# Fitting a minibinder to a DUF7344 protein

A phenylalanine offers its aromatic ring among the helices of our target, a DUF7344 domain-containing protein from Halobacteriales. A 94-residue minibinder meets this surface mainly through its third and fourth helices.

Target: MSDVSLDSTDGRSGTDSPDAAPPVTPDTAFAALADQRRRIVATALREHTGDTMAIEALVDYVVSQGAPSGSTRRHAHTSIADVELPKLDDWSLVEYDSARKTVRYVASPLVEGLLAQITEHDDR

Starting binder: PPKTFKEIADEILEKWEKGELSDEELEKAGEEKLEEFIKREGVIKVIEELGESILEYPEYSIFMAIILKVLGIPNYEKYFEENKRIVREYRKRR

Modelled complex:
């Protein structure tokens, strides 16, 4: 047992931070899915069967999907690591550990439902 | 050129804010225009046009509840009522 809980005792004075893992709202879910690369990231994480996914594996998946077309792996890595995963983490849709270079999917029935319905409605 | 869904939403919201649409009429007009737009352009295009702007401009979040209704996702009514209240409160503070 840990007997040190500084964050849990000091953070009570009116902290309305999203870091307290608030429920994912429709607005947040739609913002997360507004970008094609983020939709591919969300799909990969949803289908991943492990606890965490290595960023390198996620980047490989995104590159294999060809979005955006013509993007180098270096550009995809930078976008995912420095822009998209931090945004998804701020929205509580993932837990991104940039030091360990891993990401964990935070299950969200709303995001999963939206992804499914988007695919079914946009039948090309 | 055809209107974007953002432009359509702006027209509906303007009428509602002027009192020209009731809350029920807002929902109905939004649903009708969204269904027409989705049929021609798809759901992805709506989300891309409104997505991140919704977090900066809470007036667009009313349409998120309507999108949930059109997609058949349950419990949209709570978000619809909550978002209307937030938009009204937001405007009072400006």
């Amino acid at each position: 047992m840990s007997d040190v809980s500084l964050d849990s005792t000091d953070g009570r004075s009116g902290t309305d931070s999203p870091d307290a893992a608030p429920p994912v709202t429709p607005d947040t879910a739609f913002a997360a899915l507004a970008d094609q690369r983020r939709r591919i990231v969300a799909t990969a994480l949803r289908e991943h069967t492990g606890d965490t996914m290595a960023i390198e594996a996620l980047v490989d998946y995104v590159v294999s999907q060809g979005a955006p077309s013509g993007s180098t792996r270096r550009h995809a890595h930078t976008s995912i690591a420095d822009v998209e995963l931090p945004k998804l983490d701020d929205w509580s849709l993932v837990e991104y550990d940039s030091a360990r270079k891993t990401v964990r999917y935070v299950a969200s029935p709303l995001v999963e439902g939206l992804l499914a319905q988007i695919t079914e409605h946009d039948d090309r | 050129p055809p209107k974007t869904f953002k432009e359509i939403a702006d027209e509906i919201l303007e009428k509602w804010e002027k009192g020209e649409l009731s809350d029920e009429e807002l929902e109905k007009a939004g649903e009708e225009k969204l269904e027409e737009f989705i049929k021609r352009e798809g759901v992805i295009k709506v989300i891309e046009e409104l997505g991140e702007s919704i977090l900066e401009y809470p007036e667009y979040s009313i349409f998120m509840a309507i999108i949930l209704k059109v997609l058949g996702i349950p419990n949209y009514e709570k978000y619809f009522e909550e978002n209307k209240r937030i938009v009204r409160e937001y405007r009072k503070r400006r």

Every structure and binding effect here is computed rather than measured. Each variant is made from and compared with the parent sequence, meaning the best design so far.

## 1. E48A

Q: Binder Glu48, in helix 3, forms a salt bridge with target Arg39. Would E48A hurt the binder's predicted grip?

A: No, it is expected to improve it, and this variant becomes the parent sequence. Ala48 rests against target Ala34, and binder Leu50 and Met64 gain contacts with target Phe30 and Pro26, respectively. Better nonpolar packing may outweigh losing the bridge and the backbone hydrogen bonds to target Asp122.

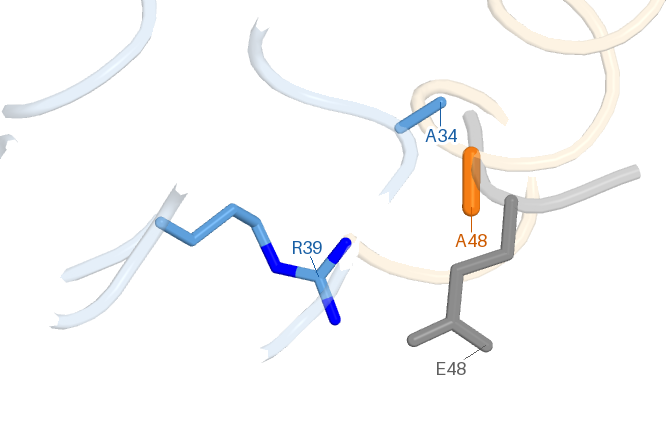
E48A, with the old side chain gray, the new one orange, and target Ala34 and Arg39 blue. Throughout, dashed lines are the polar contacts of just the one model drawn; the description keeps to bonds found in a majority of the models.

## 2. L50H

Q: Binder Leu50, in helix 3, leans on target Phe30. Can you tell how predicted binding shifts, if at all, with L50H?

A: It shifts sharply downward. His50 finds no stable partner, and binder Ala48 leaves target Ala34. In this setting, the more polar ring seems unable to replace leucine's packing.

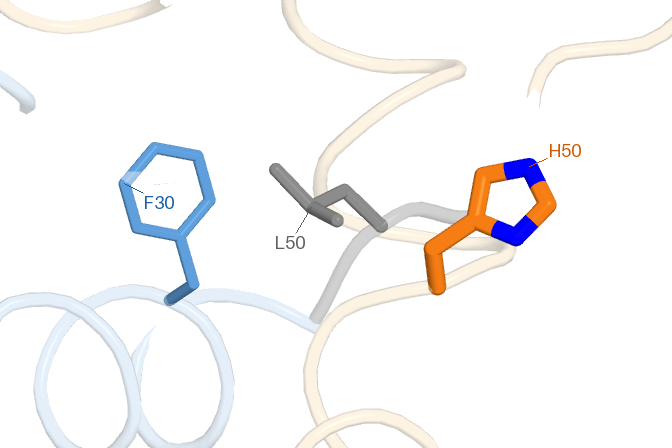
L50H beside target Phe30.

## 3. E41V+I44T+L55S

Q: Binder Glu41, in helix 2, has no lasting target contact. In helix 3, Ile44 touches target Ile118 and Asp122, and Leu55 touches target Asp27, Ala31 and Trp91. True or false: E41V+I44T+L55S would cost some predicted binding.

A: True, modelled binding is lost. Thr44 hydrogen-bonds to target Asp122, but neither Val41 nor Ser55 engages the target. Lost hydrophobic packing is a plausible cause, though no single mutation can be blamed.

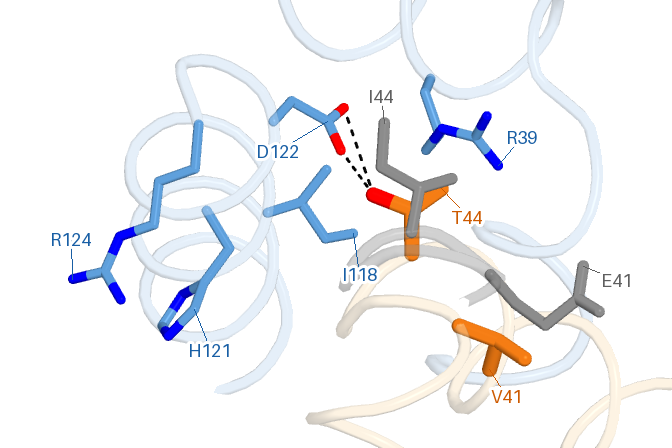
I44T and E41V, with target residues including Ile118, His121 and Asp122.

## 4. E49K

Q: Binder Glu49, in helix 3, makes no consistent target contact. Does E49K favour or disfavour predicted binding?

A: It strongly disfavours it. The binder can no longer be placed reliably on the target, so contacts cannot explain the effect of this charge reversal.

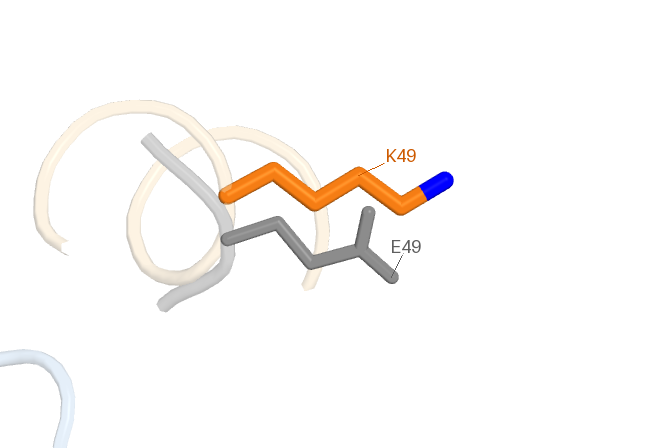
E49K, with no target residue near enough to draw.

## 5. A48E+M64S+I67L

Q: Binder Ala48 touches target Ala34. In helix 4, Met64 covers target Pro26 and Phe30, and Ile67 also meets Phe30. Where is A48E+M64S+I67L predicted to land relative to the parent sequence?

A: Above it, and all three mutations carry forward. Glu48 restores the bridge to target Arg39, and Leu67 stays on target Phe30. Ser64 keeps methionine's partners and hydrogen-bonds to target Asp27, while binder Ser61 loses its bond there. A small hydroxyl group may suit this partly polar spot, but its contribution is not isolated.

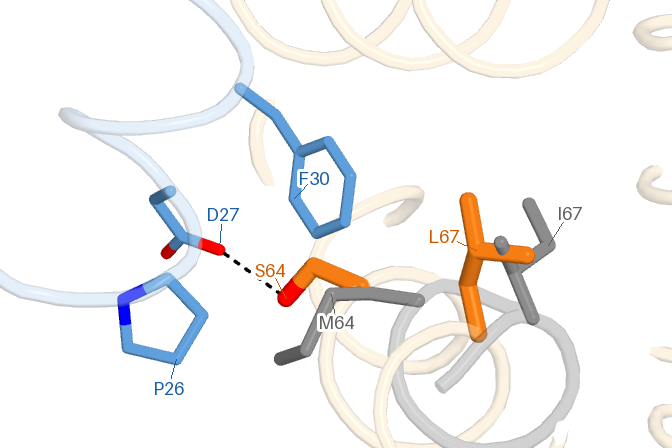
M64S and I67L beside target Pro26, Asp27 and Phe30.

## 6. G42F+E48A+L71I

Q: Binder Gly42, in a loop, has no regular partner; Glu48 pairs with target Arg39; and Leu71, in helix 4, meets target Gln117 through packing and a backbone hydrogen bond. Does G42F+E48A+L71I undermine the parent sequence's predicted binding?

A: Yes, severely. Phe42 reaches target Asp122, Ala48 trades the bridge for target Ala34, and Ile71 touches target Gln117 without the hydrogen bond. Since E48A helps in variant 1, suspicion falls on lost glycine flexibility or a beta-branched residue in the helix, neither tested alone.

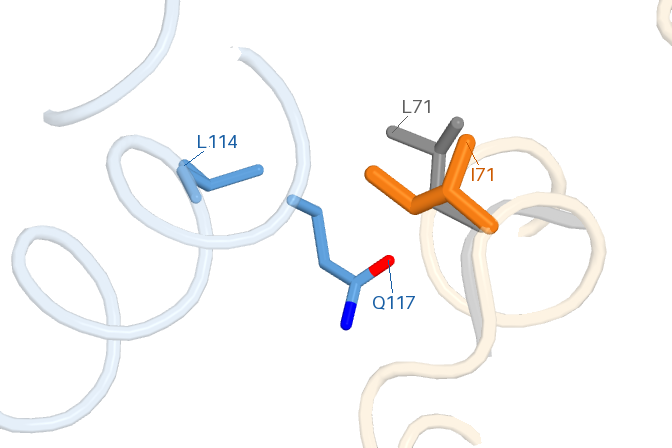
L71I near target Leu114 and Gln117, with the old binder laid onto the new pose.

## 7. V43Y+I47W+Y79A

Q: In binder helix 3, Val43 touches target His121, and Ile47 nestles among target Phe30, Leu33 and Ile118. Tyr79, in helix 5, lies against target Pro26. Would V43Y+I47W+Y79A hurt the modelled grip?

A: Yes, predicted binding weakens greatly, and no dependable arrangement of the complex emerges. Two large rings may crowd the interface while alanine removes packing, but there are no contacts to confirm this.

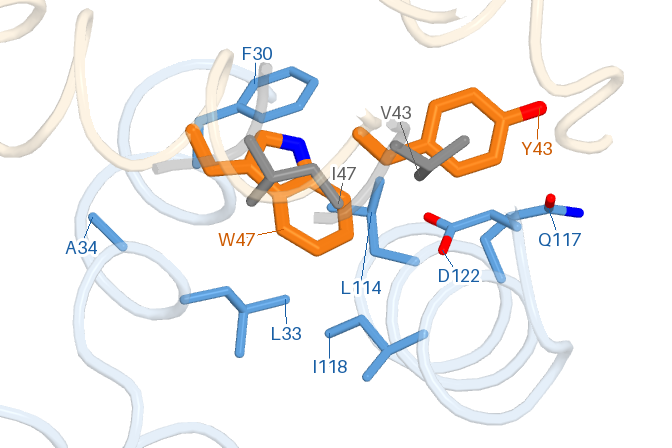
I47W and V43Y, with target residues including Phe30, Leu33 and Ile118.

## 8. Y79L

Q: Binder Tyr79 rests on target Pro26. How does computed binding shift, if at all, with Y79L alone?

A: It shifts far downward. Leu79 still touches target Pro26, but binder Ser64 no longer does. Aromatic rings often stack well against proline, and leucine probably cannot reproduce that fit.

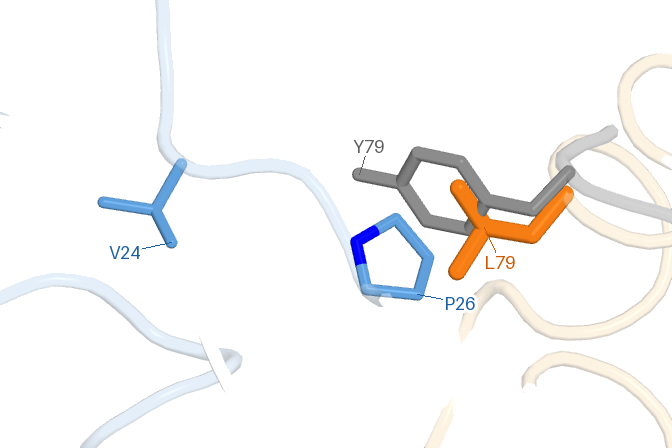
Y79L beside target Val24 and Pro26.

## 9. I54S

Q: Binder Ile54, in helix 3, sits against target Asp27. True or false: I54S would cost some predicted binding.

A: True, and a great deal of it. Ser54 keeps the contact and adds a hydrogen bond to target Asp27, while binder Ser64 loses target Pro26. The new bond apparently cannot repay the loss of isoleucine's nonpolar bulk.

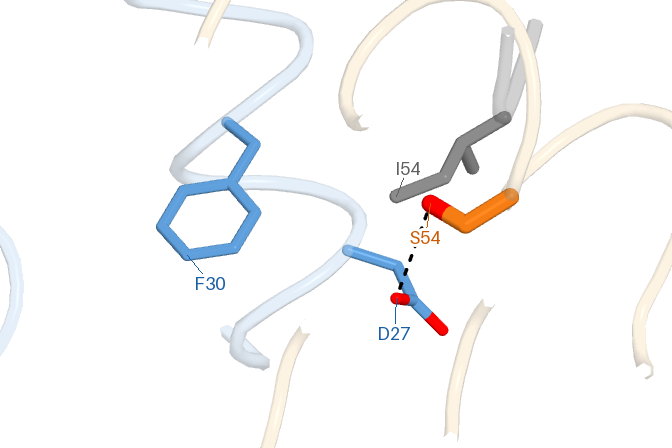
I54S beside target Asp27 and Phe30.

## 10. L50H

Q: Binder Leu50 still touches target Phe30, now in a parent sequence carrying Glu48, Ser64 and Leu67. Does L50H favour or disfavour predicted binding here?

A: It favours it, and His50 joins the parent sequence. This time histidine holds onto target Phe30, binder Ile54 gains target Ala31, and binder Ser61 regains its hydrogen bond to target Asp27. The changes since variant 2 may let the ring settle differently: one mutation can have opposite effects in two backgrounds.

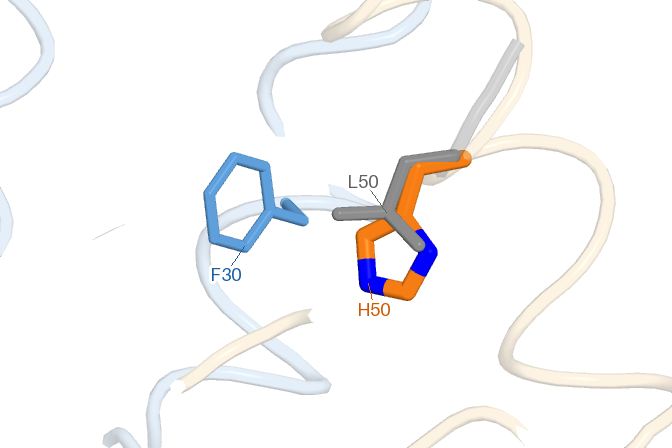
L50H beside target Phe30.

## 11. S64H

Q: Binder Ser64 touches target Pro26 and Phe30 and hydrogen-bonds to target Asp27. Where does S64H land in the predictions relative to the parent sequence?

A: Far below it. His64 keeps target Asp27 and Phe30 but loses Pro26. Despite new contacts elsewhere, binder His50 leaves target Phe30 and binder Leu55 leaves target Trp91. A rigid ring may displace neighbours where serine or flexible methionine fits.

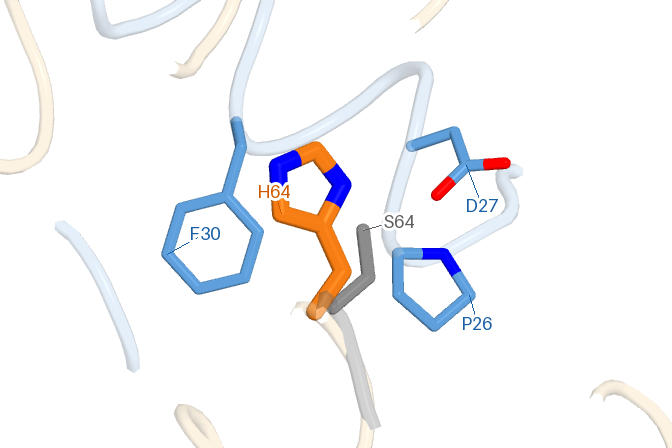
S64H beside target Pro26, Asp27 and Phe30.

## 12. I44V

Q: Binder Ile44 contacts target Ile118 and Asp122. Does I44V undermine what the parent sequence is predicted to do well?

A: No, it keeps pace, though it is not adopted. Val44 retains target Ile118 and gives up Asp122, suggesting that the hydrophobic contact matters more.

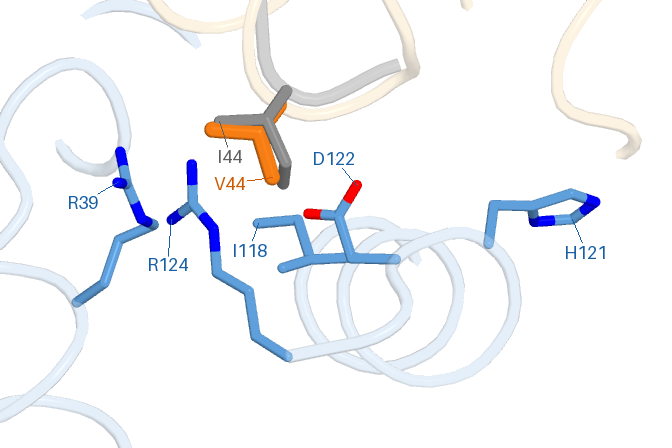
I44V, with target residues including Ile118, His121 and Asp122.

## 13. V43Y+E48K+L68K

Q: Binder Val43 touches target His121, Glu48 bridges to target Arg39, and Leu68, in helix 4, meets target Pro26, Phe30 and Leu110. Would V43Y+E48K+L68K hurt the predicted grip?

A: Yes, modelled binding is much weaker. Tyr43 adds target Gln117, but Lys48 loses the bridge and Lys68 loses target Phe30. Placing lysine's charge in the hydrophobic patch around position 68 is a likely cost, though the three effects cannot be separated.

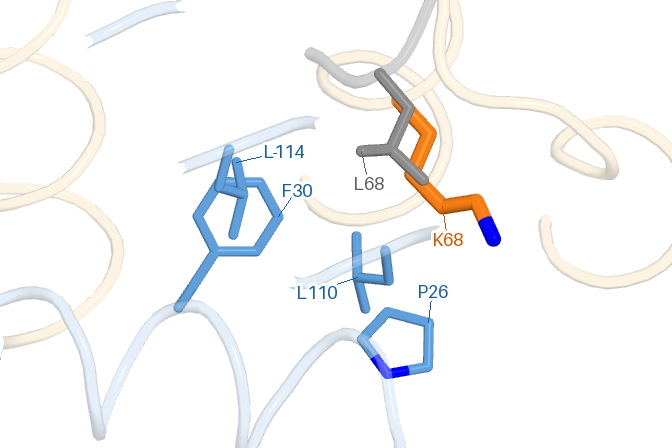
L68K among target Pro26, Phe30, Leu110 and Leu114.

## 14. H50Y

Q: Binder His50 lies against target Phe30. Can you tell how predicted binding shifts, if at all, with H50Y?

A: It shifts downward. Tyr50 makes no lasting contact, and binder Leu71 loses its packing against target Gln117. Tyrosine may be too long to settle here. As in variant 2, the decline accompanies position 50 letting go of target Phe30.

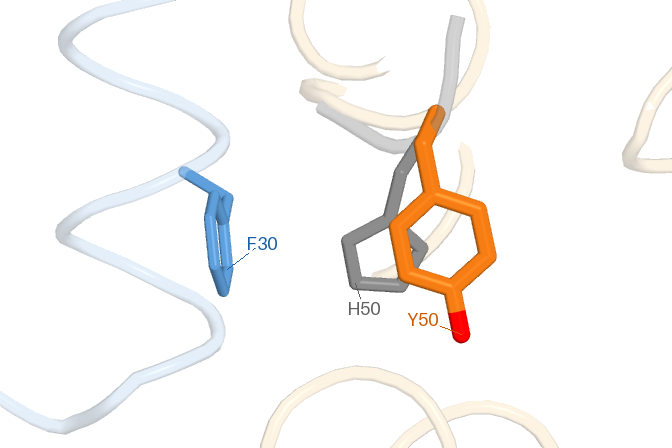
H50Y beside target Phe30.

## 15. I86L

Q: Binder Ile86, in helix 5, only grazes target Asp27. True or false: I86L would cost some predicted binding.

A: False; computed binding is retained, and the parent sequence stays unchanged. Leu86 has no persistent partner, so this conservative swap probably lies too far toward the rim to matter.

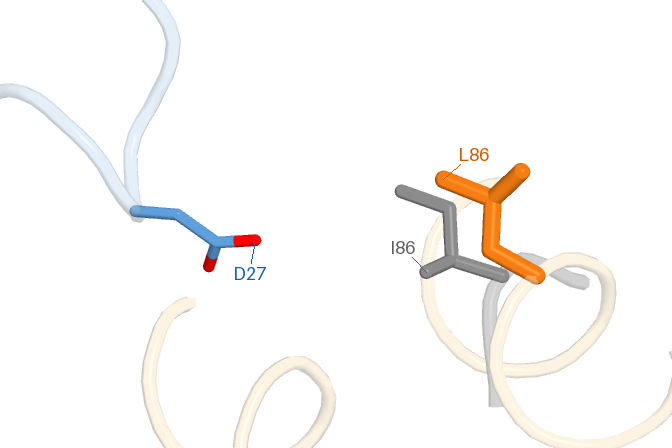
I86L near target Asp27.

## 16. E48K+L55F+I86L

Q: Binder Glu48 pairs with target Arg39, Leu55 touches target Ala31 and Trp91, and Ile86 brushes target Asp27. Does E48K+L55F+I86L favour or disfavour predicted binding?

A: It does neither, and is not carried forward. Lys48 only skims target Ala34, and Leu86 is disengaged, while Phe55 spreads over target Asp27, Thr28, Ala31 and Trp91. Either the salt bridge contributes little or the broader packing offsets its loss.

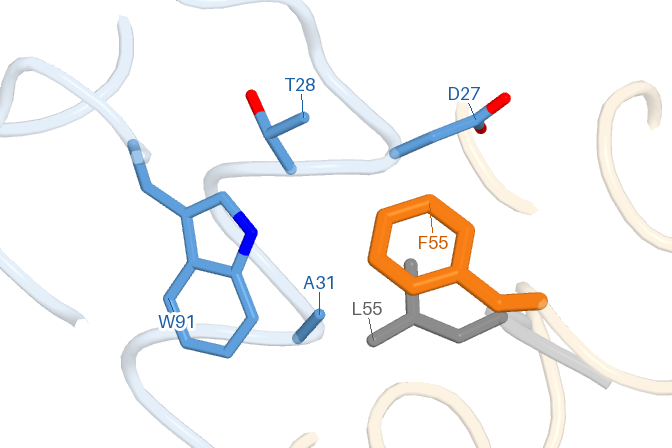
L55F beside target Asp27, Thr28, Ala31 and Trp91.

## 17. I47V+L68W+I73W

Q: Binder Ile47 meets target Phe30, Leu33 and Ile118; Leu68 meets target Pro26, Phe30 and Leu110; and Ile73, in a loop, meets target Gly113 and Leu114. Where is I47V+L68W+I73W predicted to land relative to the parent sequence?

A: Below it. Val47 adds target Leu114, Trp68 loses target Phe30, and Trp73 exchanges target Gly113 for Gln117. The tryptophans may be too bulky to seat well, although neither is tested separately.

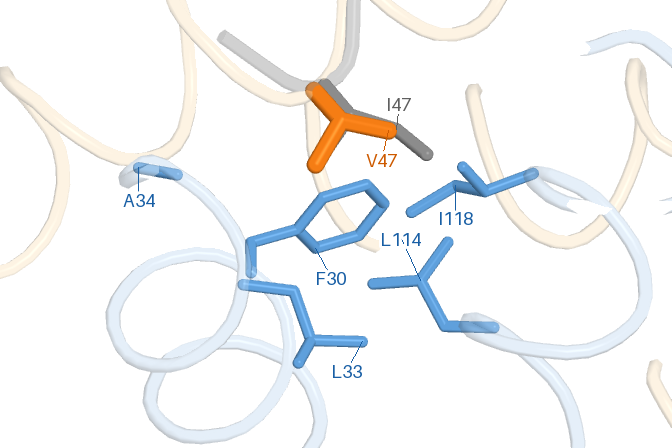
I47V among target Phe30, Leu33, Ala34, Leu114 and Ile118.

## 18. G51L

Q: Binder Gly51, in helix 3, lightly brushes target Phe30, Ala31 and Ala34. Does G51L undermine the parent sequence's predicted binding?

A: Yes, by a wide margin. Leu51 presses against target Phe30 and Ala31, but binder Ile47 loses target Leu33, and binder Glu48 loses target Arg39. Glycine probably allows a close approach that leucine wedges open.

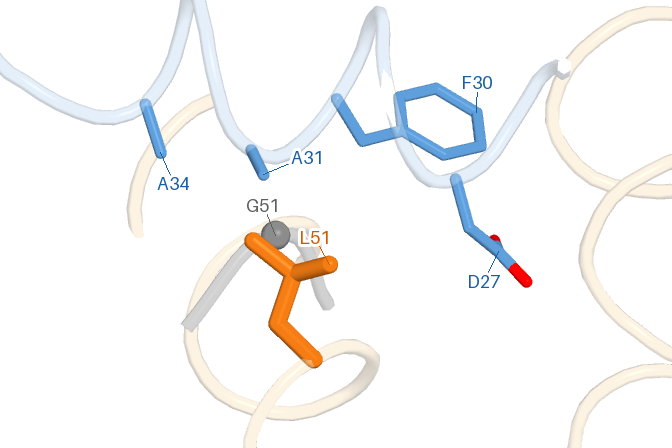
G51L beside target Asp27, Phe30, Ala31 and Ala34.

## What this target wants

The best design is variant 10, which differs from the start by L50H+M64S+I67L. Its predicted binding is far better, and its interface is modelled with confidence.

Final binder: PPKTFKEIADEILEKWEKGELSDEELEKAGEEKLEEFIKREGVIKVIEEHGESILEYPEYSIFSAILLKVLGIPNYEKYFEENKRIVREYRKRR

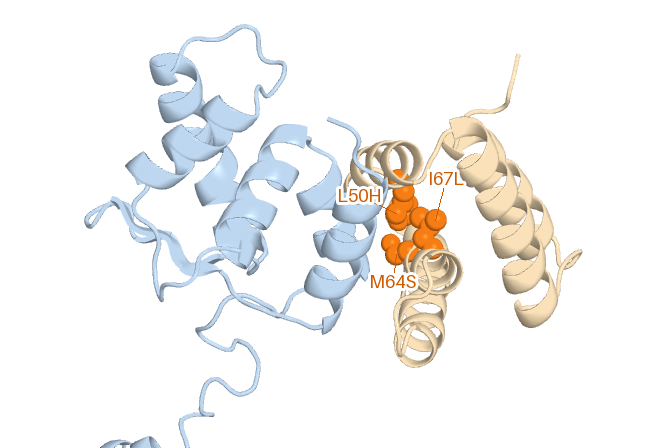
The final complex, with the target pale blue, the binder pale orange, and side chains that differ from the start as orange spheres.

The predictions favour surrounding target Phe30 with moderately sized binder side chains: aliphatic Ile47, Leu67 and Leu68, small Ser64, and His50, which helps once Glu48, Ser64 and Leu67 are present. Binder Ser61 and Ser64 supply hydrogen bonds to target Asp27, while Gly51 appears to leave needed room.

Around this centre, they favour nonpolar bulk at binder positions 54 and 55, tyrosine at 79 against target Pro26, and isoleucine or valine at 44 against target Ile118. Binder Val43, Leu71 and Ile73 line the target helix running through Leu114, Gln117 and His121. The salt bridge from binder Glu48 seems negotiable.

They argue against large side chains crowding the centre, serine at binder position 54, lysine at 49 and probably a charge at 68. An extra hydrogen bond is no predicted gain when the surrounding packing suffers.